# Side-chain swaps in a minibinder against a chemoreceptor zinc-binding domain

The target is a chemoreceptor zinc-binding domain-containing protein from a Paracoccaceae bacterium.

Target sequence: MEQFDRQDLDVQIQQALGTHGALKHKLRDAVENGRLPRPAHAIATDCACKFGKWLHHLKSDQSVARSPHYRAVVNAHSGFHRAAGRVARLVEDGRPDRAAEMLNELGYRQASDVLMAEMQAWRRSI

Starting binder sequence: SRSSRERAIEEGRAELGEEFERSLREEARRSSGSPEDLERFRRRQLRSFENQLRGFRRALLEDV

This is the structural model for those sequences.
Amino acid sequence: MEQFDRQDLDVQIQQALGTHGALKHKLRDAVENGRLPRPAHAIATDCACKFGKWLHHLKSDQSVARSPHYRAVVNAHSGFHRAAGRVARLVEDGRPDRAAEMLNELGYRQASDVLMAEMQAWRRSI
Amino acid sequence: SRSSRERAIEEGRAELGEEFERSLREEARRSSGSPEDLERFRRRQLRSFENQLRGFRRALLEDV
Repeated sequence: MEQFDRQDLDVQIQQALGTHGALKHKLRDAVENGRLPRPAHAIATDCACKFGKWLHHLKSDQSVARSPHYRAVVNAHSGFHRAAGRVARLVEDGRPDRAAEMLNELGYRQASDVLMAEMQAWRRSI
Repeated sequence: SRSSRERAIEEGRAELGEEFERSLREEARRSSGSPEDLERFRRRQLRSFENQLRGFRRALLEDV
């Protein structure tokens, strides 16, 4: 029996959508508390979060890595982390009220919406 | 922090649930002629909601 935990990719994408929601909630909580769990630069970098580690793990599967949908999700996830990093930088700079406003602005919301849309498009392709 | 996590889980469940319900309303408008297709869609969306909630809960509990 295969030792690797090979979940259906569709199920993994669904769980990753939940992981993305949790990240958004944690950022909102950090803004509310005025305190970051990690430096803003680290939050801007996509490779350290659980979602990013999952995407990186998938790169070793060539049938997945070649998908234009996989690549679109990788790009959208990076874009989301850049938007999250901008919010986090405002907290780090002592401007949590402005960070709270930015969470409700189109730029941040669109970055999240694009990622979610690309994730759903990916599910439809498999 | 436990109370904060429990509130966060409840809020996430509510948000995911609203997306699930909205998807059903939109599909019902689109699929006026086939009850079987709507029920299949509902089951698929329910499974998706459950999996998303699992990912949400896991991420909150492990990264706090």

All structures and binding effects here are computed predictions, not measurements.

## The second helix and target Gln14

Incorporating Q52S and F56Y is predicted to reduce affinity. In the binder's second helix, Gln52 rests against target Gln14 and Leu17, which the shorter serine hardly reaches. Binder Phe56 lies across target Gly18, Gly21, Ala22 and His25, where the small residues leave room for a flat ring. Tyrosine keeps the glycines and alanine but loses His25. New contacts from binder Leu16 and Glu19 apparently do not compensate. Either swap could be responsible, and the starting sequence remains the working design.

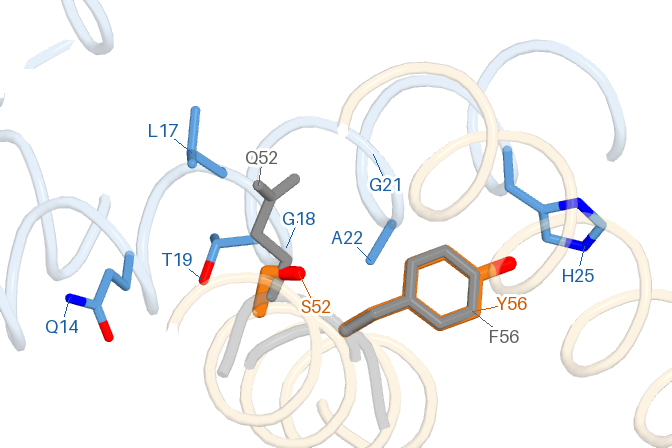
Q52S and F56Y near target Gln14, Leu17, Gly18, Ala22 and His25, with old side chains in gray, new ones in orange and target residues in blue. Only one of the repeated predictions is pictured each time, with dashes for its possible hydrogen bonds; the description keeps to bonds found in a majority of the models.

Following S48E, predicted affinity stays level with that of the working design. Binder Ser48 sits against target Gln14 and hydrogen-bonds to target Arg123. Glutamate keeps the Gln14 contact, leans on Arg123 and forms a salt bridge with it. Trading one polar interaction for another may bring little net gain, and Ser48 stays.

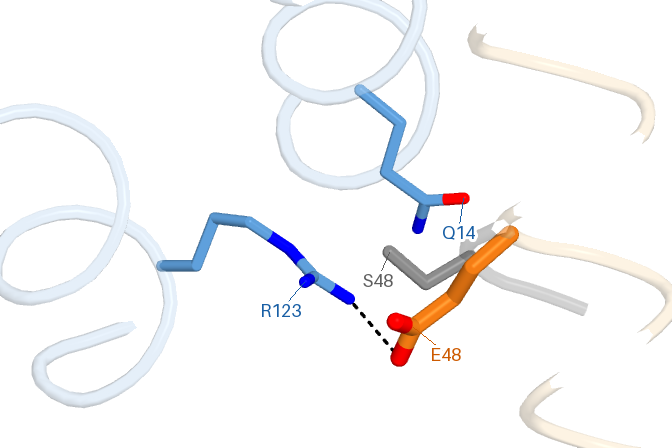
S48E with target Gln14 and Arg123.

## The first helix and the tail

The binder with E15T is expected to match the working design. Neither glutamate nor threonine at this first-helix position holds a lasting contact with the target. The hydrogen bond from binder Ser48 to target Arg123 disappears in this model without an evident cost. The swap is not kept.

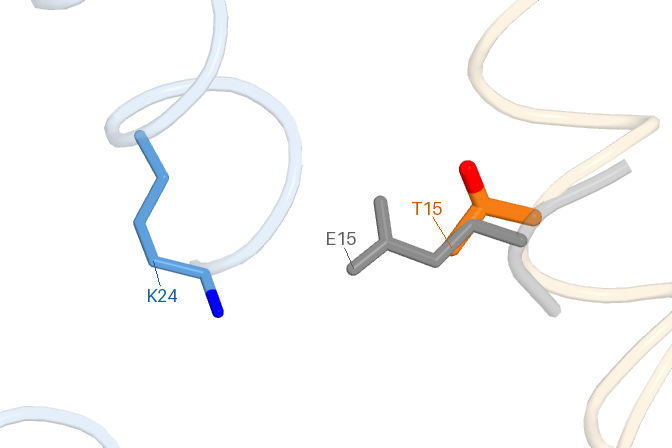
E15T with target Lys24.

D63E appears to have no appreciable effect on modeled binding. Asp63, in the binder's C-terminal tail, forms a salt bridge with target Lys26, whereas the longer glutamate finds no regular partner. An ion pair near a chain end may be worth little because the chain is mobile and water competes for both charges. Asp63 stays.

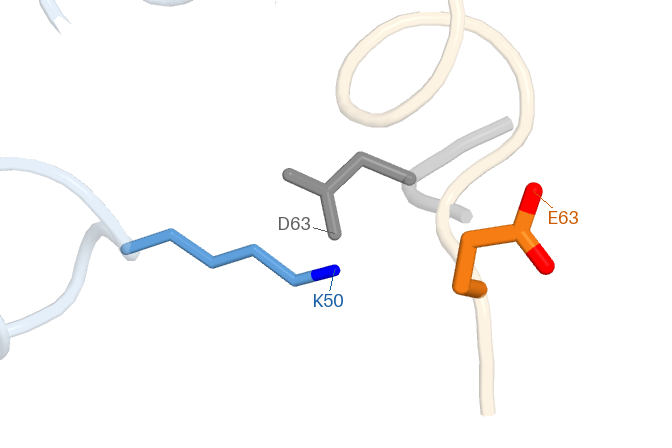
D63E with target Lys50, the earlier binder superimposed on the new pose.

## Around target Arg123 and Arg124

Incorporating L24V and Q45E is predicted to boost affinity. Position 24, in the binder's first helix, has no persistent target contact as leucine or valine. Gln45 in the second helix has none either, but Glu45 forms salt bridges with target Arg123 and Arg124. Glutamate is about the size of glutamine and adds a negative charge beside these neighboring positive ones. That makes Q45E the likelier cause, although this candidate alone cannot separate the swaps. Both enter the working design.

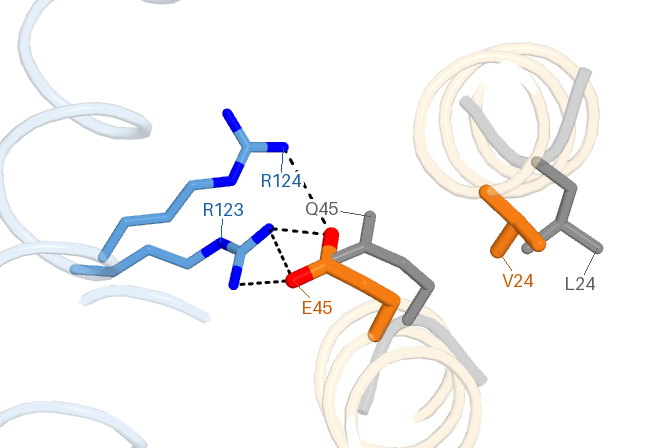
Q45E and L24V with target Arg123 and Arg124.

Following E45A, computed affinity decreases relative to the new working design. Alanine has neither the charge nor the reach to engage target Arg123 and Arg124, and the salt bridges vanish. Because binder Val24 is still present, this comparison isolates position 45 and supports a contribution from the glutamate itself. Glu45 is retained.

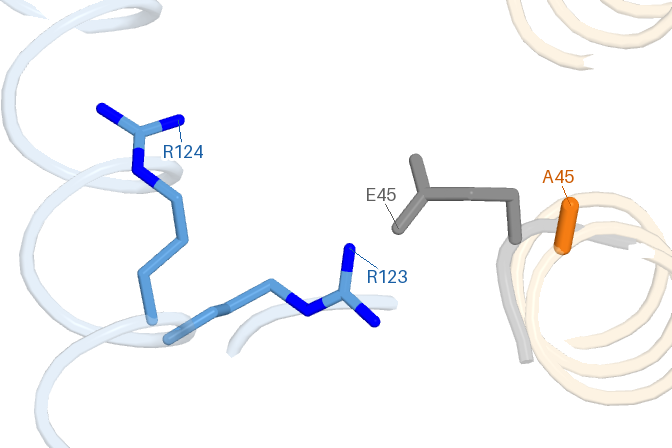
E45A beside target Arg123 and Arg124.

## The target surface from Gln15 to Lys26

The binder with E26A and G55A is predicted to match the working design. Binder position 26, in the first helix, has no regular target partner before or after. In the second helix, Gly55 only grazes target Gln15, Gly18 and Thr19, while the methyl group of alanine settles against Gln15.

Elsewhere, binder Glu15 pairs with target Lys24, and binder Glu19 meets target Gln120 and Arg124. Meanwhile binder Ser48 loses its packing against target Gln14, and binder Glu62 its salt bridge to target Lys50. The gains and losses may cancel, and neither swap is kept.

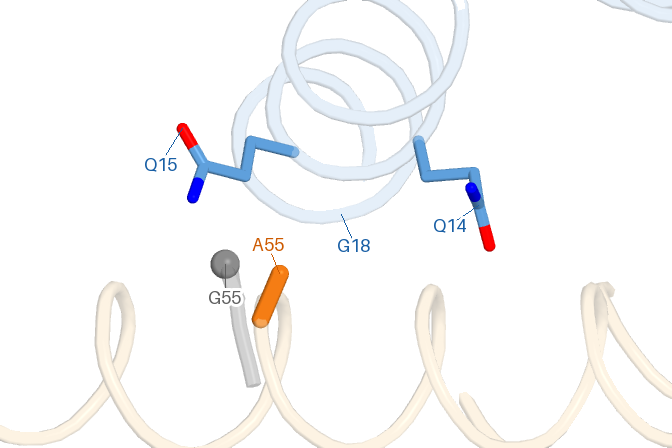
G55A, from the paired swap, with target Gln14, Gln15 and Gly18.

G55A alone appears to leave predicted binding unchanged. Ala55 again meets target Gln15, and the same Ser48 and Glu62 contacts are lost. Binder Glu11 and Glu15 pair with target Arg28 and Lys24, respectively, but Glu15 also approaches the like-charged target Asp113. Alanine generally stabilizes a helix better than glycine, yet no net benefit shows here, so Gly55 stays.

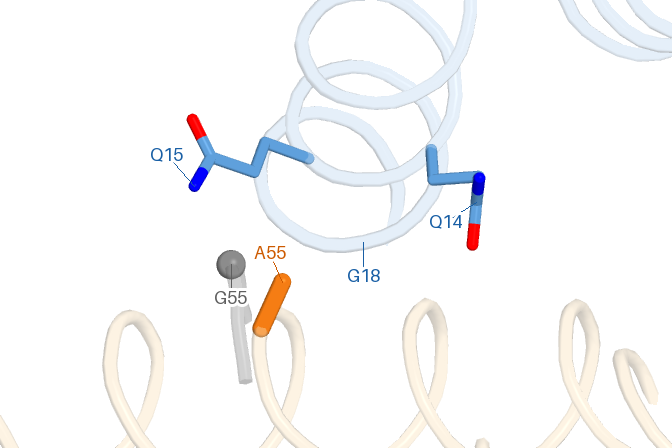
G55A on its own with target Gln14, Gln15 and Gly18.

Incorporating E45A and F56M is predicted to reduce affinity sharply. Ala45 again gives up the salt bridges to the target arginines. Of the target patch covered by Phe56 (Gly18, Gly21, Ala22 and His25), methionine retains only Gly18. Binder Gly55 gains a backbone hydrogen bond to target Thr19, but the drop is still larger than with E45A alone. This suggests that F56M adds its own cost, probably because a flexible chain covers a shallow surface less well than a broad ring. Both swaps are discarded.

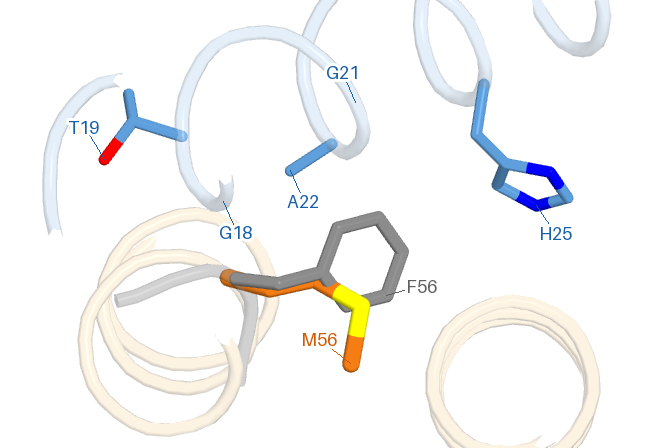
F56M with target Gly18, Thr19, Gly21, Ala22 and His25.

Following A59W, predicted affinity falls below that of the working design. Ala59, late in the binder's second helix, fits against target Thr19 and makes a backbone hydrogen bond to target Lys26. Tryptophan preserves both and also presses against target Ala22, Lys26 and Lys50, while binder Val64 gains a backbone hydrogen bond to target Arg38. These contacts do not explain the loss. The bulky ring may crowd the site or shield the lysines from water. More contact does not guarantee a better design, and Ala59 stays.

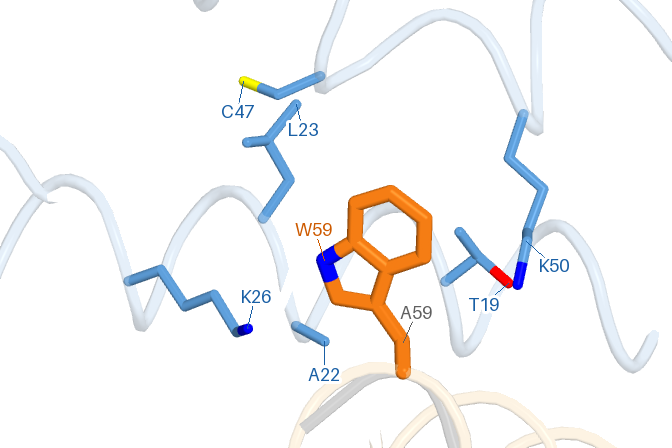
A59W among target Thr19, Ala22, Lys26 and Lys50.

## The edges of the interface

The binder with E19D and R47H matches the working design in predicted affinity. Glu19, in the first helix, skims target Gln120, and aspartate skims target Met116 instead. Position 47, in the second helix, only brushes target Gln14 as either arginine or histidine. Such marginal contacts probably leave little to gain or lose, and neither swap is adopted.

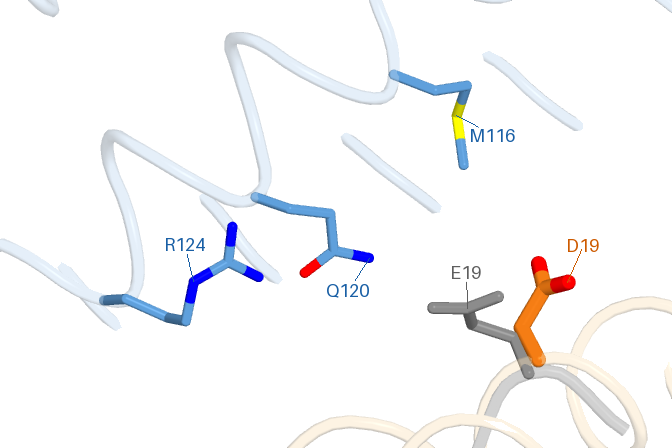
E19D with target Met116, Gln120 and Arg124.

D63Y appears to make no real difference to computed binding. In the current working design, binder Asp63 rests against target Lys26 without the earlier salt bridge. Tyrosine makes only a glancing contact with that lysine, so the ring seems to find no useful surface. It is not carried forward.

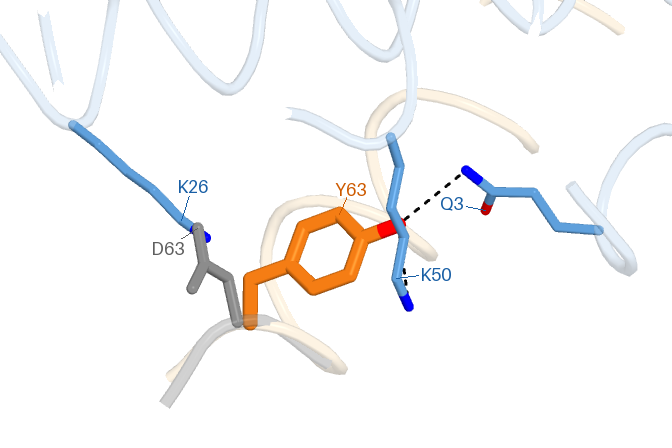
D63Y with target Gln3, Lys26 and Lys50.

Incorporating D63Q is not expected to alter affinity. The neutral amide replaces the contact between Asp63 and target Lys26 with faint ones to Lys26 and Arg38. Glutamate, tyrosine and glutamine all fare about as well as aspartate, which suggests that neither charge nor shape matters much at this tail position. Asp63 remains.

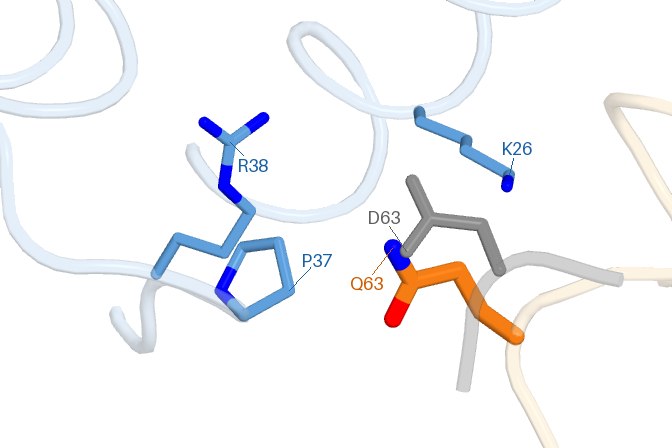
D63Q with target Lys26, Pro37 and Arg38.

## Where the first helix faces the target

Following A8L, modeled affinity is maintained at the level of the working design. Binder Ala8 already touches target His25. Leucine keeps that contact and extends to target Asp29, which also gains a salt bridge from binder Arg7. These additions bring no evident benefit, perhaps because a charged aspartate is a poor partner for a hydrophobic side chain. Ala8 stays.

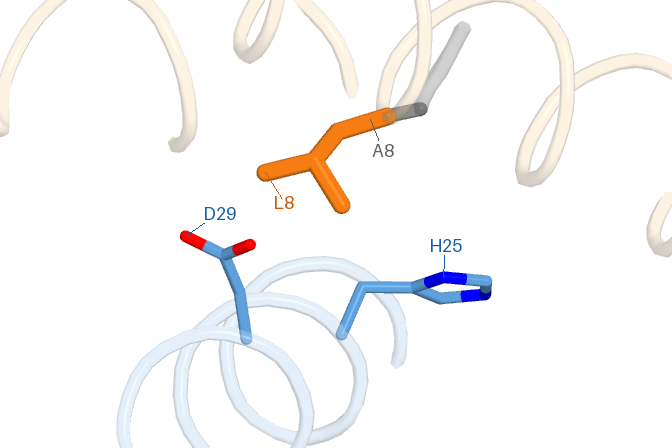
A8L with target His25 and Asp29.

The binder with G12Y is predicted to outbind the working design. Gly12, in the first helix, has no sustained contact with the target. Tyrosine reaches lightly to target Leu17, Gly18 and Gly21, the surface also used by binder Gln52 and Phe56. Contacts this faint do not fully explain the gain. The ring may help shelter that surface from water, or replacing glycine may steady the helix. Tyr12 joins Val24 and Glu45 in the working design.

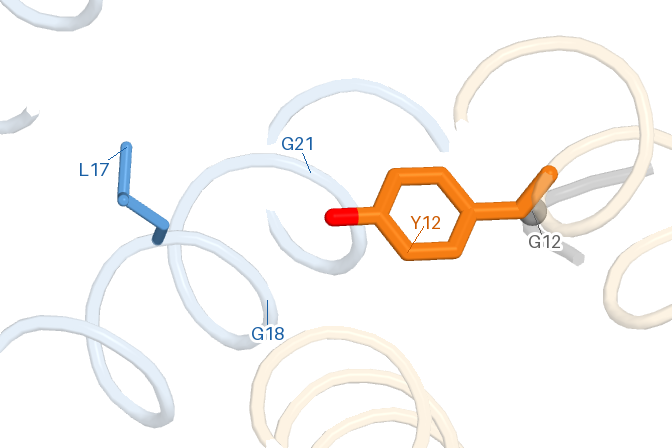
G12Y with target Leu17, Gly18 and Gly21.

## The binder's periphery and tail

S3A together with V64N appears to have no effect on predicted binding. Position 3, at the start of the binder's first helix, does not engage the target as serine or alanine. At the other end of the chain, Val64 grazes target Lys26, and asparagine grazes both Lys26 and Arg38. Both positions seem too loosely involved to matter, and the working design is unchanged.

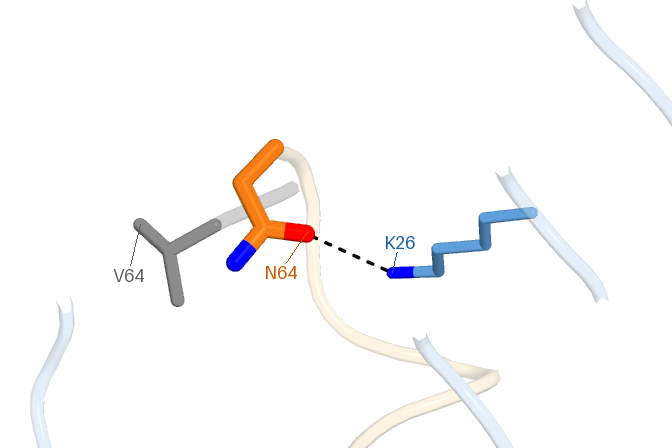
V64N with target Lys26.

Incorporating G17S is predicted to leave affinity about where it is. Neither residue at this first-helix position forms a stable contact with the target. Replacing a helical glycine is therefore not automatically useful, and the result probably depends on both the site and the new side chain. Gly17 stays.

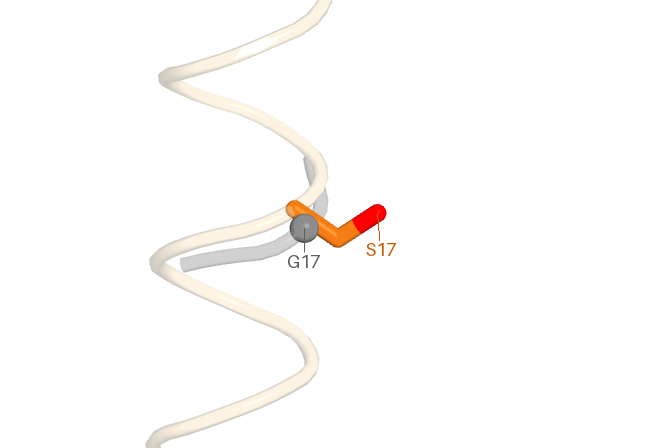
G17S in the binder, with no target residue near enough to be drawn.

Following E62D, expected affinity holds level with the working design. Binder Glu62, in the tail, makes a backbone hydrogen bond to target Lys26 and a salt bridge with target Lys50. Aspartate preserves both despite being one methylene shorter, so the site seems to accept either acid. Glu62 is retained.

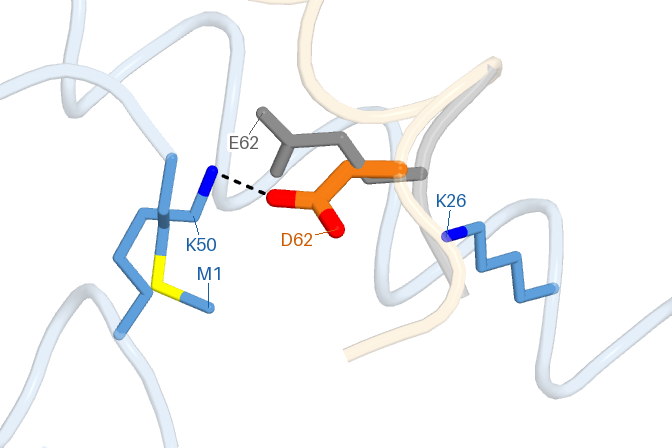
E62D with target Met1, Lys26 and Lys50.

## The interface as a whole

The best design overall carries G12Y, L24V and Q45E. It is predicted to bind better than the starting sequence, and its interface is modeled with confidence.

Final binder sequence: SRSSRERAIEEYRAELGEEFERSVREEARRSSGSPEDLERFRRRELRSFENQLRGFRRALLEDV

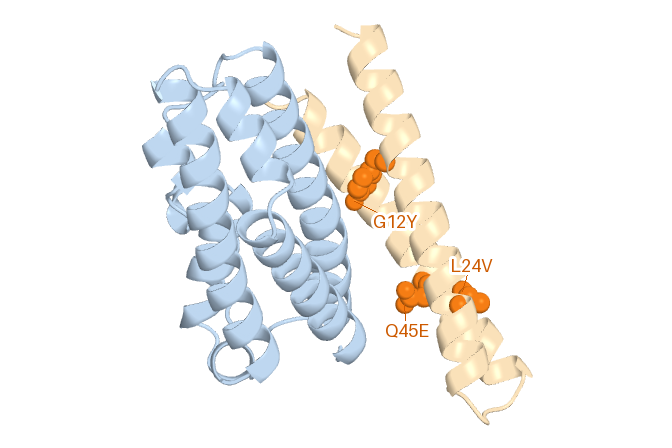
The whole final complex, with the target in pale blue, the binder in pale orange and the side chains that differ from the start as orange spheres.

The predictions favor a binder whose second helix carries most of the interface, combining a charge match with close packing. The clearest preference is for glutamate at binder position 45, facing target Arg123 and Arg124. Phenylalanine is favored at position 56, over target Gly18, Gly21, Ala22 and His25, and glutamine at position 52 fits against target Gln14 and Leu17, though the evidence for both comes from paired swaps. Position 59 does better with a small alanine against target Thr19 than with tryptophan. In the first helix, tyrosine is favored over glycine at position 12, while Val24 has no demonstrated benefit of its own.

Around these positions, serine or glutamate serves at binder position 48, and either acid at position 62 pairs with target Lys50. In the final model, binder Asn51 and Arg58 hydrogen-bond to target Gln14 and Gln15, respectively, and binder Leu60 joins Ala8 against target His25. Binder Arg44 rests on target Arg124, close to the like-charged Arg123. Positions 44, 51, 58 and 60 are never varied, so their preferences remain open.

The predictions argue against removing the charge at position 45, putting a bulky ring at position 59, or thinning the packing around positions 52 and 56. They show little return from the swaps tried at the chain ends, and they do not reward a new contact or salt bridge merely for being there.